# Reshaping an antibody Fv against a CheX-like protein

The surface covered by this antibody Fv was a patch of helices and loops on a chemotaxis phosphatase CheX-like domain-containing protein from Micrococcales. Methionine, leucine and alanine lay there alongside many acidic side chains.

Target: MIDTRDTLARSVLPIAQDLFAAMVDGEPGLLEPVDALGAPIPDPVHAWVDIVGPTSWRTLVVTARPTADRIARALLQLDDDETVGLDDVRDALGEVANVVGGNLKGMLDGGSSLTLPVVDTTGPAVARAADHAQALLWRGEPLVISLWTSKDGEQL

Starting Fv: VH: EVKLVESGGGLVQPGGSLRLACATSGFNFDDYNFSWVRQPPGKALEWLGFIRTESRGSTTEYSASVKGRFTISRDNSQSSLYLQMNTLRAEDSATYYCARHRPGYFSSFQYWGQGTLVTVSA VL: DIVMTQSPSSLAVSAGEKVTMNCKSSQSLRPFLSSFGALAWYQQKPGQSPKLLIYWASRRRSGVPDRFTGSGSGTDFALTISSVQAEDLAVYYCKQNLYPFTFGGGTKLEIK

Predicted complex (target, then binder):
């Protein structure tokens, strides 16, 4: 028996680093783990996906709006003089959540599905602290990826 | 205004060499990758190779059709890109374009020059 | 190398008609289970340089009219022009953005 929760939690960082290296930065080493952030993320934007199945999982990405704008410009390959709009932020952060969540889903046995990403300024309703939270700096800017899990049929 | 201008095209005999230049302006040259793309008259576009940013070591990659014969270089102090073409063949006759793309994988070619014509003919 | 196949090679339509042209890759263009396809569409009008229209398979570049729509995923992609205008006379190329880059053979659009 493999502890699935621990395996998924340990996979968040390498999945995120590979995603950013390939689709955002074009080189490794610009998304780095830290033990903790010194302050809450200001003006946050939230992007999440759920894995729905025998056990439900939620992957949540949170960063400040200015950081989200910079991620969107890089990931979506926007010109320097293009204004980053809210739809661009939704597409880019949604894709980050989708890729992380989708790769975690791929580590589970069959019988689960991945929801479409949701992106907003409020975030999902959650009753408790995340089961795992990975604090990160992207080009020195704070970003957190968090993971919840619950029993079959429970809402996260 | 983002601008790329190719120059150096002309008539050359088979087996000869030619050096193309792409002068750029209106953006920070150091931040971008550049590709060379060619198009024989009336035919499709063919990617030839690219060069990475200086922070990535200015490394190059080439298509199989030109590897070993063509060399891409950049001069960041002059905001310019070059294509050295050696051992030219008739099938190298084409309009040659430079194109700017963002560093990283999966990038699209956002800005192109007007092209410079190379004719390889005995 | 990834082979890109475009069809049809040419077509002629009247202004106002809807057209769809296709691009098929020899391999999947989905990196990392991404919902984005690593495919771009370029427009080349007579005597001009190519111009980027669509990237990530379906995102319009800023300034590209809404009548242009990119679609598809995996290996099968399409460019649709919902109401063709006289200025759309061009050759359209798809390009895959995985390594090494390759273009399709092009689809020539003529306006009757």
């Amino acid at each position: 028996m493999i502890d699935t929760r621990d395996t998924l939690a340990r996979s968040v960082l390498p999945i995120a680093q590979d995603l950013f290296a390939a689709m955002v930065d074009g080189e490794p080493g610009l998304l780095e783990p830290v033990d903790a952030l010194g302050a809450p993320i200001p003006d946050p934007v939230h992007a999440w996906v759920d894995i729905v199945g025998p056990t439900s999982w939620r992957t949540l990405v949170v960063t400040a709006r200015p950081t989200a704008d910079r991620i969107a410009r890089a990931l979506l390959q926007l010109d320097d003089d293009e204004t980053v709009g809210l739809d661009d932020v939704r597409d880019a952060l949604g894709e980050v959540a989708n890729v992380v969540g989708g790769n975690l889903k791929g580590m589970l046995d069959g019988g689960s599905s991945l929801t479409l990403p949701v992106v907003d300024t409020t975030g999902p309703a959650v009753a408790r602290a995340a089961d795992h939270a990975q604090a990160l700096l992207w080009r020195g800017e704070p970003l957190v990826i968090s993971l919840w899990t619950s029993k079959d049929g429970e809402q996260l | 205004e983002v601008k790329l201008v190719e120059s150096g095209g002309g008539l050359v005999q088979p087996g000869g060499s030619l050096r193309l230049a792409c002068a750029t302006s209106g953006f920070n040259f150091d931040d971008y990758n550049f590709s060379w793309v060619r198009q024989p008259p009336g035919k499709a576009l063919e990617w030839l190779g690219f060069i990475r940013t200086e922070s990535r070591g200015s490394t190059t990659e080439y298509s199989a059709s030109v590897k070993g014969r063509f060399t891409i270089s950049r001069d960041n102090s002059q905001s310019s890109l070059y294509l050295q073409m050696n051992t030219l063949r008739a099938e190298d006759s084409a309009t040659y374009y430079c194109a700017r793309h963002r560093p990283g994988y999966f990038s699209s070619f956002q800005y192109w020059g007007q092209g410079t014509l190379v004719t390889v003919s005995a | 190398d990834i082979v890109m196949t475009q069809s049809p090679s040419s077509l002629a339509v009247s202004a106002g008609e809807k057209v769809t042209m296709n691009c098929k890759s020899s391999q999947s263009l989905r990196p990392f289970l991404s919902s984005f396809g690593a495919l771009a569409w370029y427009q080349q009008k007579p005597g001009q340089s190519p111009k980027l229209l669509i990237y990530w398979a379906s995102r319009r570049r800023s300034g590209v009219p809404d009548r242009f729509t990119g679609s598809g995923s995996g290996t099968d992609f399409a460019l649709t022009i919902s109401s063709v205008q006289a200025e759309d006379l061009a050759v359209y190329y798809c390009k895959q953005n995985l390594y090494p880059f390759t273009f399709g053979g092009g689809t020539k659009l003529e306006i009757k």

The structures and effects described here are model predictions, and none was tested experimentally. Numbering is sequential along each chain and follows no antibody scheme. Binder residues are marked heavy or light, and all others belong to the target. Each variant was built on the template, the best design up to that point.

## Heavy G104N with light L33I/R61M

This variant's predicted grip loosened greatly, and the starting Fv remained the template. Heavy Gly104 and light Leu33 had only grazed the target, whereas light Arg61 had formed a salt bridge with Asp79. Methionine cannot supply that charge, but the variant could not be placed reliably, so the cause stayed uncertain.

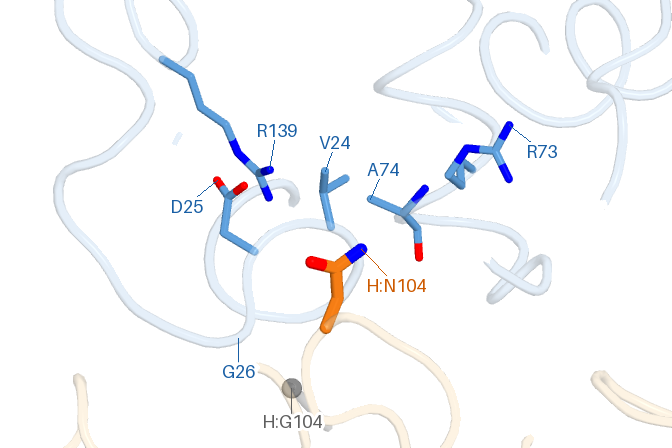
Heavy G104N laid onto the template's pose near target Asp25, Gly26 and Ala74, with the old side chain gray, the new one orange and target residues blue. Only one of the repeated predictions is pictured each time, with dashes for its possible hydrogen bonds; the discussion ignores those that don't recur across predictions.

## Heavy S108P

Computed against the template, this substitution was negative for binding. The backbone of heavy Ser108 had hydrogen-bonded to Gln77, while proline merely rested against it. Heavy Phe106 also lost its backbone bond to Gln77, although heavy Ser107 gained a hydrogen bond there. Proline lacks an amide hydrogen and restricts the backbone, which may explain the loss.

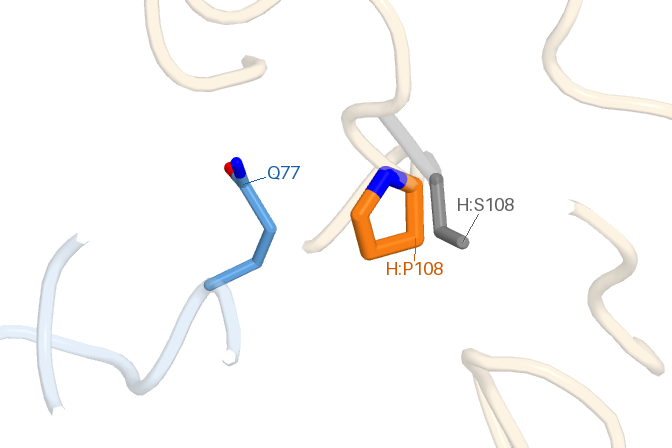
Heavy S108P beside target Gln77.

## Heavy G104N/Q110Y with light W56S

This variant was predicted to bind far less strongly. Light Trp56 had lain against Met23 and Leu76 and bonded to the Leu75 backbone, whereas serine offered only a bond to the Leu76 backbone. Heavy Tyr110 traded glutamine's bonds with Gln77 and Asp79 for packing along Leu78, Asp79 and Glu82 and a bond to Glu82. Heavy Asn104 reached the Ala74 backbone. Losing the tryptophan's broad nonpolar face plausibly outweighed these new contacts, though its effect was not isolated.

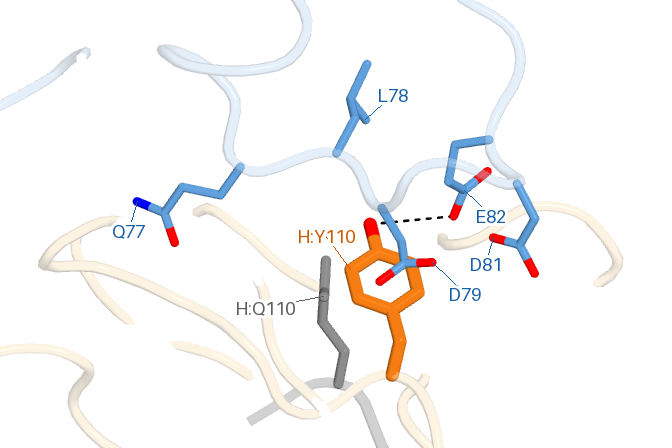
Heavy Q110Y among target Gln77, Leu78, Asp79 and Glu82.

## Heavy G57S

The modelled grip neither tightened nor loosened appreciably, so the template stood. Neither glycine nor serine made lasting contact with the target from this CDR-H2 position.

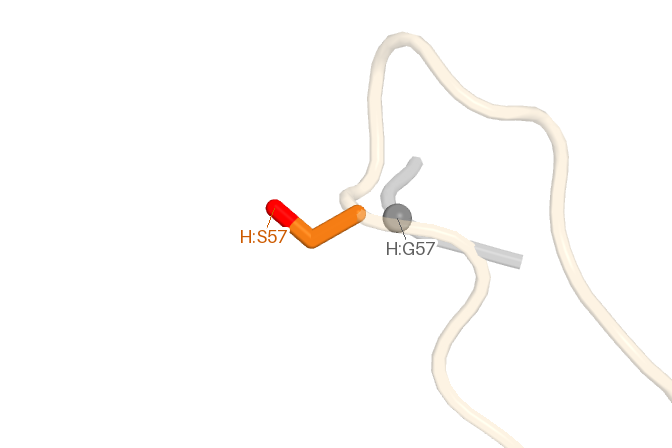
Heavy G57S, with no target residue close enough to draw.

## Heavy G104T

The computed outcome was essentially flat for binding. Threonine settled against Gly26, which glycine had only brushed, but this extra packing from CDR-H3 apparently added little and was not kept.

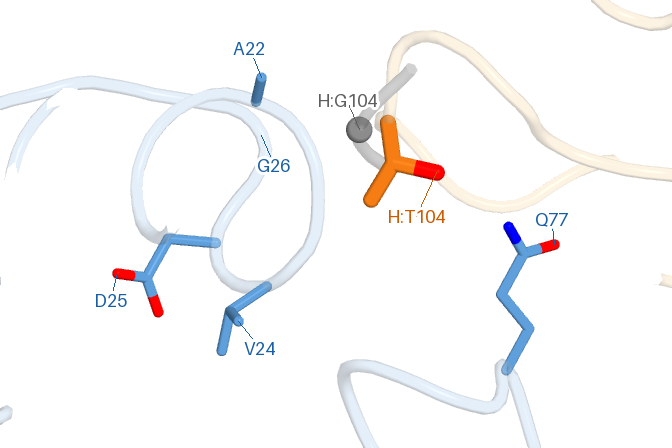
Heavy G104T near target Asp25, Gly26 and Gln77.

## Light R59Q

This variant was expected to bind much less strongly. Light Arg59 in CDR-L2 had leaned on Leu76 and formed salt bridges with Asp88 and Asp91. Glutamine, shorter and neutral, scarcely reached Asp91. Since this was the only substitution, the result suggested that these acids favored a long, positively charged partner.

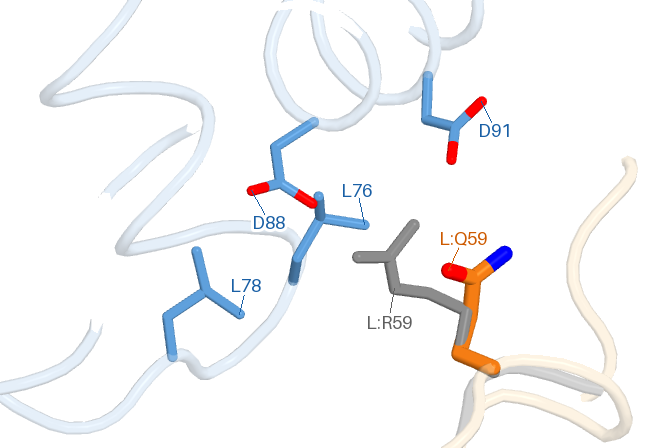
Light R59Q with target Leu76, Asp88 and Asp91.

## Light Y55R

The predicted grip tightened, and this variant became the template. Light Tyr55, a framework residue, had contacted Leu76 and bonded to its backbone. Arginine kept that bond, added one to the Gln77 backbone, lay along Gln77 and Leu78, and formed a salt bridge with Glu82. Its charged, hydrogen-donating tip seemed well suited to a loop offering both backbone carbonyls and acids.

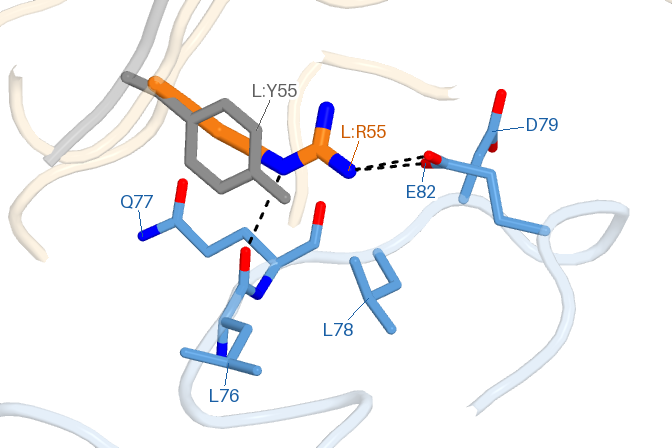
Light Y55R beside target Leu76, Gln77, Leu78 and Glu82.

## Light F36Y

Against the new template, computed binding was about level, and the substitution was not retained. Tyrosine preserved this CDR-L1 ring's contacts with Leu75, Leu76 and Glu95 and added hydrogen bonds to the side chain and backbone of Asp91. Light Arg59 meanwhile lost its packing against Leu76 and Asp91, perhaps cancelling the gain.

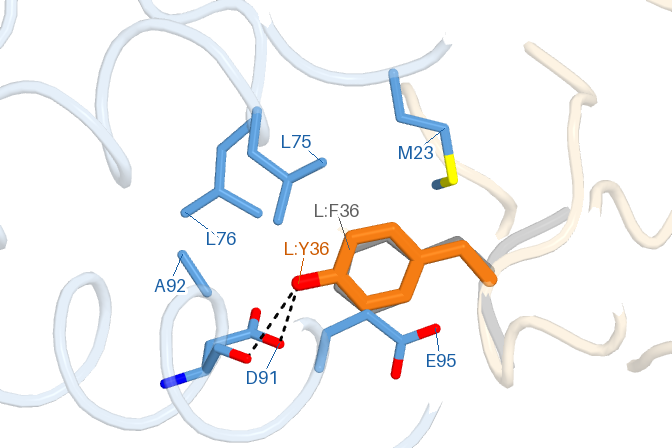
Light F36Y among target Leu75, Leu76, Asp91 and Glu95.

## Heavy G104L

This variant was predicted to bind about as strongly as the template, which stayed unchanged. Where glycine had skimmed Gly26, leucine pressed against Asp25 and Gln77, and heavy Arg102 gained a bond to the Leu78 backbone. As with threonine, more contact here brought no clear benefit.

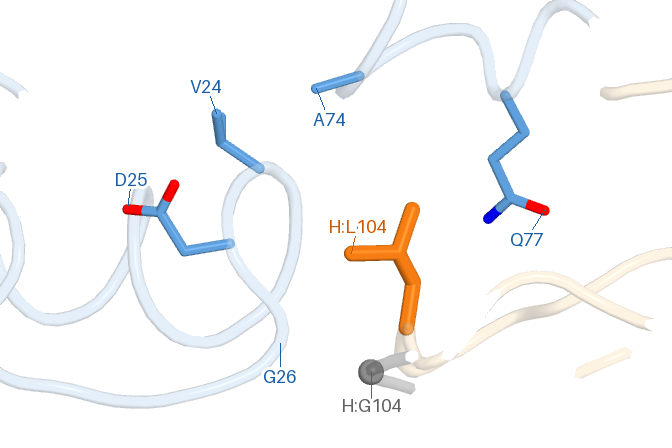
Heavy G104L near target Asp25, Gly26 and Gln77.

## Heavy S107G with light P31T/F36S

The modelled grip loosened sharply, and no dependable binding arrangement emerged. Heavy Ser107 and light Pro31 had made only glancing contacts, but light Phe36 had covered Leu75, Leu76 and Glu95. Removing that ring was a plausible cause, although adding a glycine and removing a proline could also have made the loops too flexible.

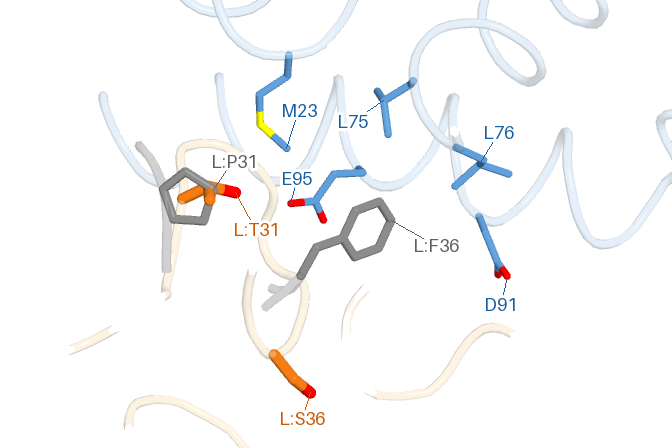
Light P31T/F36S laid onto the template's pose near target Met23, Leu75, Leu76 and Glu95.

## Heavy S55T with light F32L/F36Y

The computed outcome was positive for binding, and all three substitutions entered the template. Light Phe32 had contacted Asp18 and Met23; leucine kept the Met23 contact and gained a backbone hydrogen bond to Asn103. Light Tyr36 again bonded to Asp91, while heavy Thr55, like the serine before it, had no stable contact. Because light F36Y alone had been neutral, the gain presumably needed at least one of the other substitutions, possibly acting together with it.

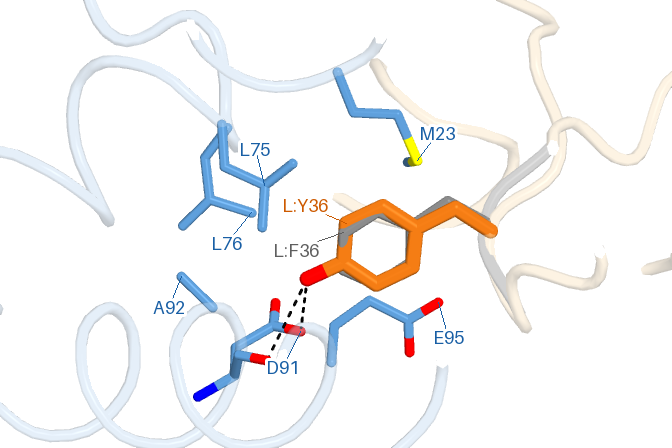
Light F36Y with target Met23, Leu75, Leu76, Asp91 and Glu95.

## Heavy S107N with light L32E/L33I

This variant was expected to bind far less strongly. Light Glu32 lost leucine's contacts with Met23 and Asn103, and light Ile33 touched Leu19 instead of Asn103. Heavy Asn107, like serine, hardly met Gln77. Placing a carboxylate by a nonpolar patch on an acidic target was the likeliest problem, though it was not tested alone.

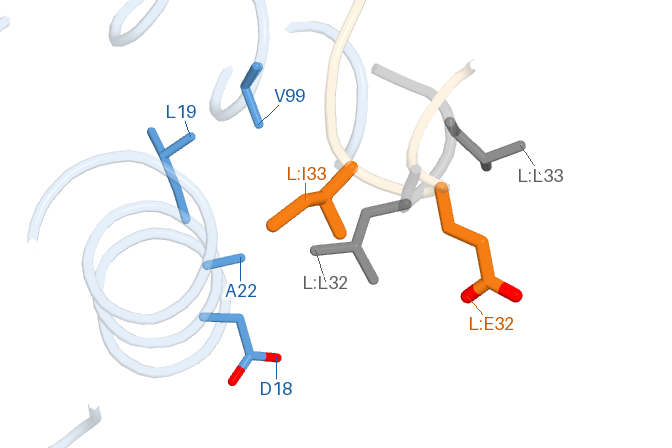
Light L32E/L33I near target Asp18, Leu19 and Ala22, with the old binder laid onto the new pose.

## Heavy R56Y/R102S with light S34N

The predicted grip loosened. Heavy Tyr56 stayed against Glu27 but lost arginine's bond to the Gly26 backbone. Heavy Ser102 bonded to Gln77 in place of the Leu78 backbone. Light Asn34 left serine's partners, Met23 and Glu95, for Asn98 and Gly102. Either the reduced positive charge or the lost Glu95 bond might have been responsible.

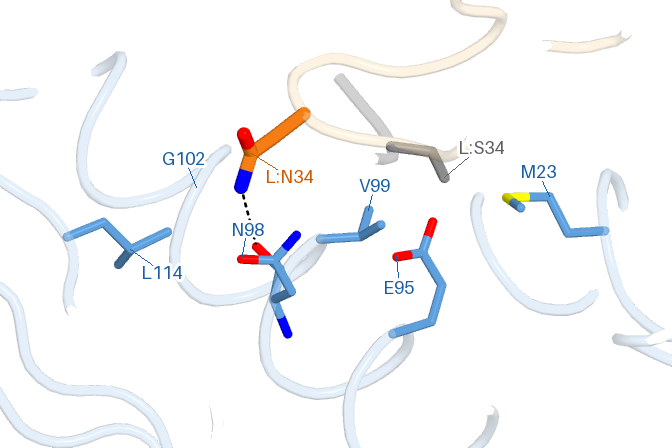
Light S34N among target Met23, Glu95, Asn98 and Gly102.

## Heavy R56Y/S108A with light Y36N

Computed against the template, the outcome was strongly negative for binding, and the variant's position on the target was uncertain. Heavy Arg56 had bonded to Gly26, and heavy Ser108 to Gln77. Light Tyr36 had spanned Leu75, Leu76, Asp91 and Glu95. Asparagine was probably too small to replace it, but the three effects could not be separated.

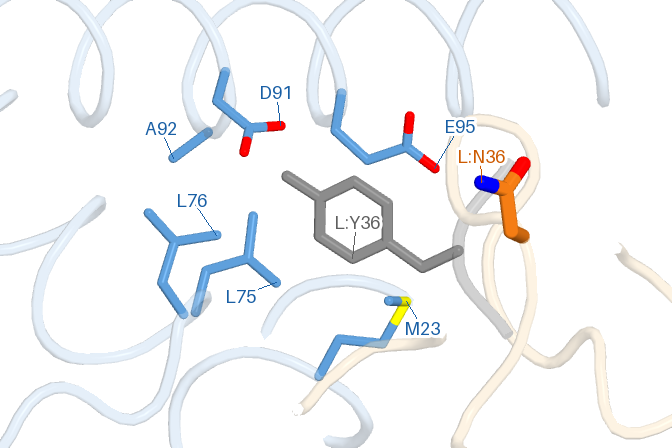
Light Y36N laid onto the template's pose near target Leu75, Leu76, Asp91 and Glu95.

## Heavy S107R/S108L with light Y36G

This variant was predicted to bind less strongly. Light Gly36 kept none of tyrosine's contacts, heavy Leu108 replaced a backbone bond to Gln77 with packing, and heavy Arg107 still only brushed Gln77. The Fv shifted, with heavy Tyr105 and heavy Phe106 leaving Ala22. Loss of the ring may again have contributed, with new contacts at Gly26 and Glu27 perhaps compensating in part.

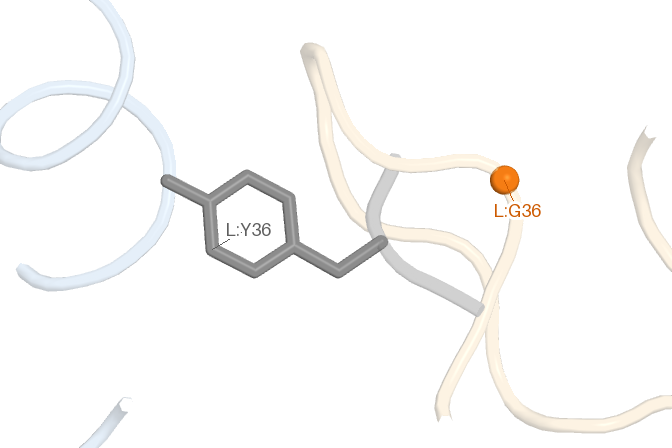
Light Y36G, with the old binder laid onto the new pose and no target residue close enough to draw.

## Heavy H101G

The modelled grip tightened, making this variant the template. Neither histidine nor glycine held a steady target contact, so the effect appeared indirect. Heavy Arg100 gained a salt bridge with Asp80, which lost its bond to heavy Tyr32. Heavy Arg56 gained a salt bridge with Glu27 and moved its hydrogen bond from the Gly26 backbone to that of Pro28. Glycine may have let CDR-H3 and its neighbors settle differently.

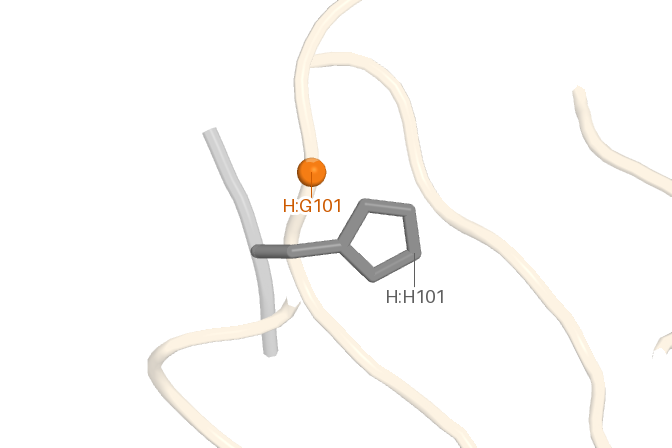
Heavy H101G, with no target residue within drawing range.

## Heavy N28T

The computed result was roughly flat for binding, and the template was retained. Neither side chain engaged the target from this CDR-H1 position, and a new contact between heavy Val2 and Asp80 made no evident difference.

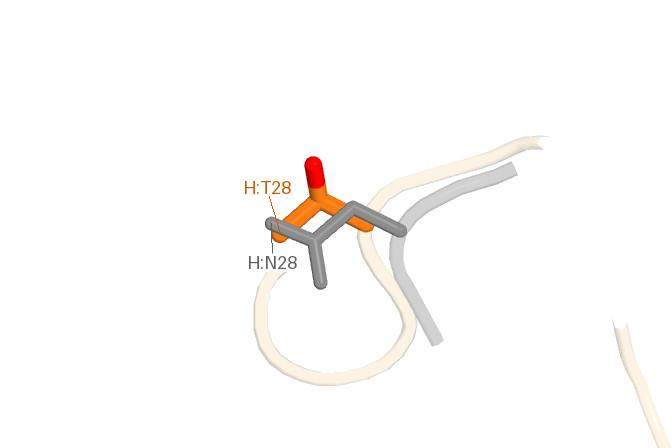
Heavy N28T, with no target residue near enough to show.

## The final design

The best design carried heavy S55T/H101G and light F32L/F36Y/Y55R. It was predicted to bind far better than the starting Fv, and its interface was modelled with confidence.

Final Fv: VH: EVKLVESGGGLVQPGGSLRLACATSGFNFDDYNFSWVRQPPGKALEWLGFIRTETRGSTTEYSASVKGRFTISRDNSQSSLYLQMNTLRAEDSATYYCARGRPGYFSSFQYWGQGTLVTVSA VL: DIVMTQSPSSLAVSAGEKVTMNCKSSQSLRPLLSSYGALAWYQQKPGQSPKLLIRWASRRRSGVPDRFTGSGSGTDFALTISSVQAEDLAVYYCKQNLYPFTFGGGTKLEIK

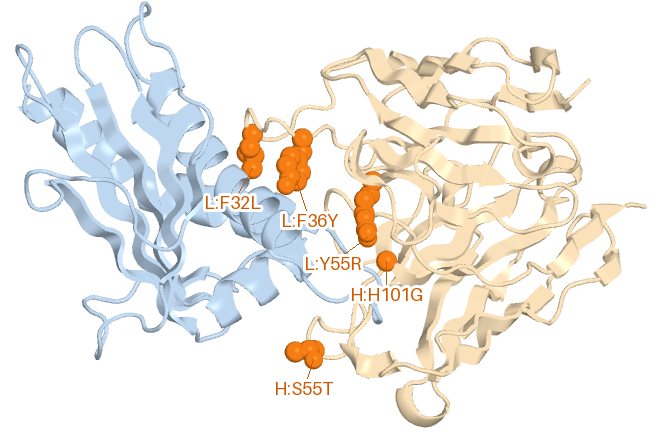
The final complex, with the target pale blue, the binder pale orange and side chains that differ from the start as orange spheres.

## What the predictions favored

The predictions favored arginines facing the target's acids. The clearest evidence came from light Arg59 at Asp91 and light Arg55 at Glu82, each isolated by a single substitution. Light Arg61, heavy Arg100 and heavy Arg56 extended the pattern to Asp79, Asp80 and Glu27.

The nonpolar patch around Leu19, Met23, Leu75 and Leu76 appeared to suit an aromatic ring at light 36, tryptophan at light 56, phenylalanine at heavy 106 and a hydrophobic residue at light 32. Around it, light Ser34 and light Ser35 bonded to Glu95, and the CDR-H3 backbone held Gln77. Glycine was preferred over histidine at heavy 101, while threonine or leucine at heavy 104 added contact without benefit.

The predictions argued against proline at heavy 108 and against trading light Arg59 for neutral glutamine. Less certainly, since these came only in combinations, they also disfavored an acid at light 32, the removal of other interface arginines, and small side chains in place of the rings at light 36 and light 56.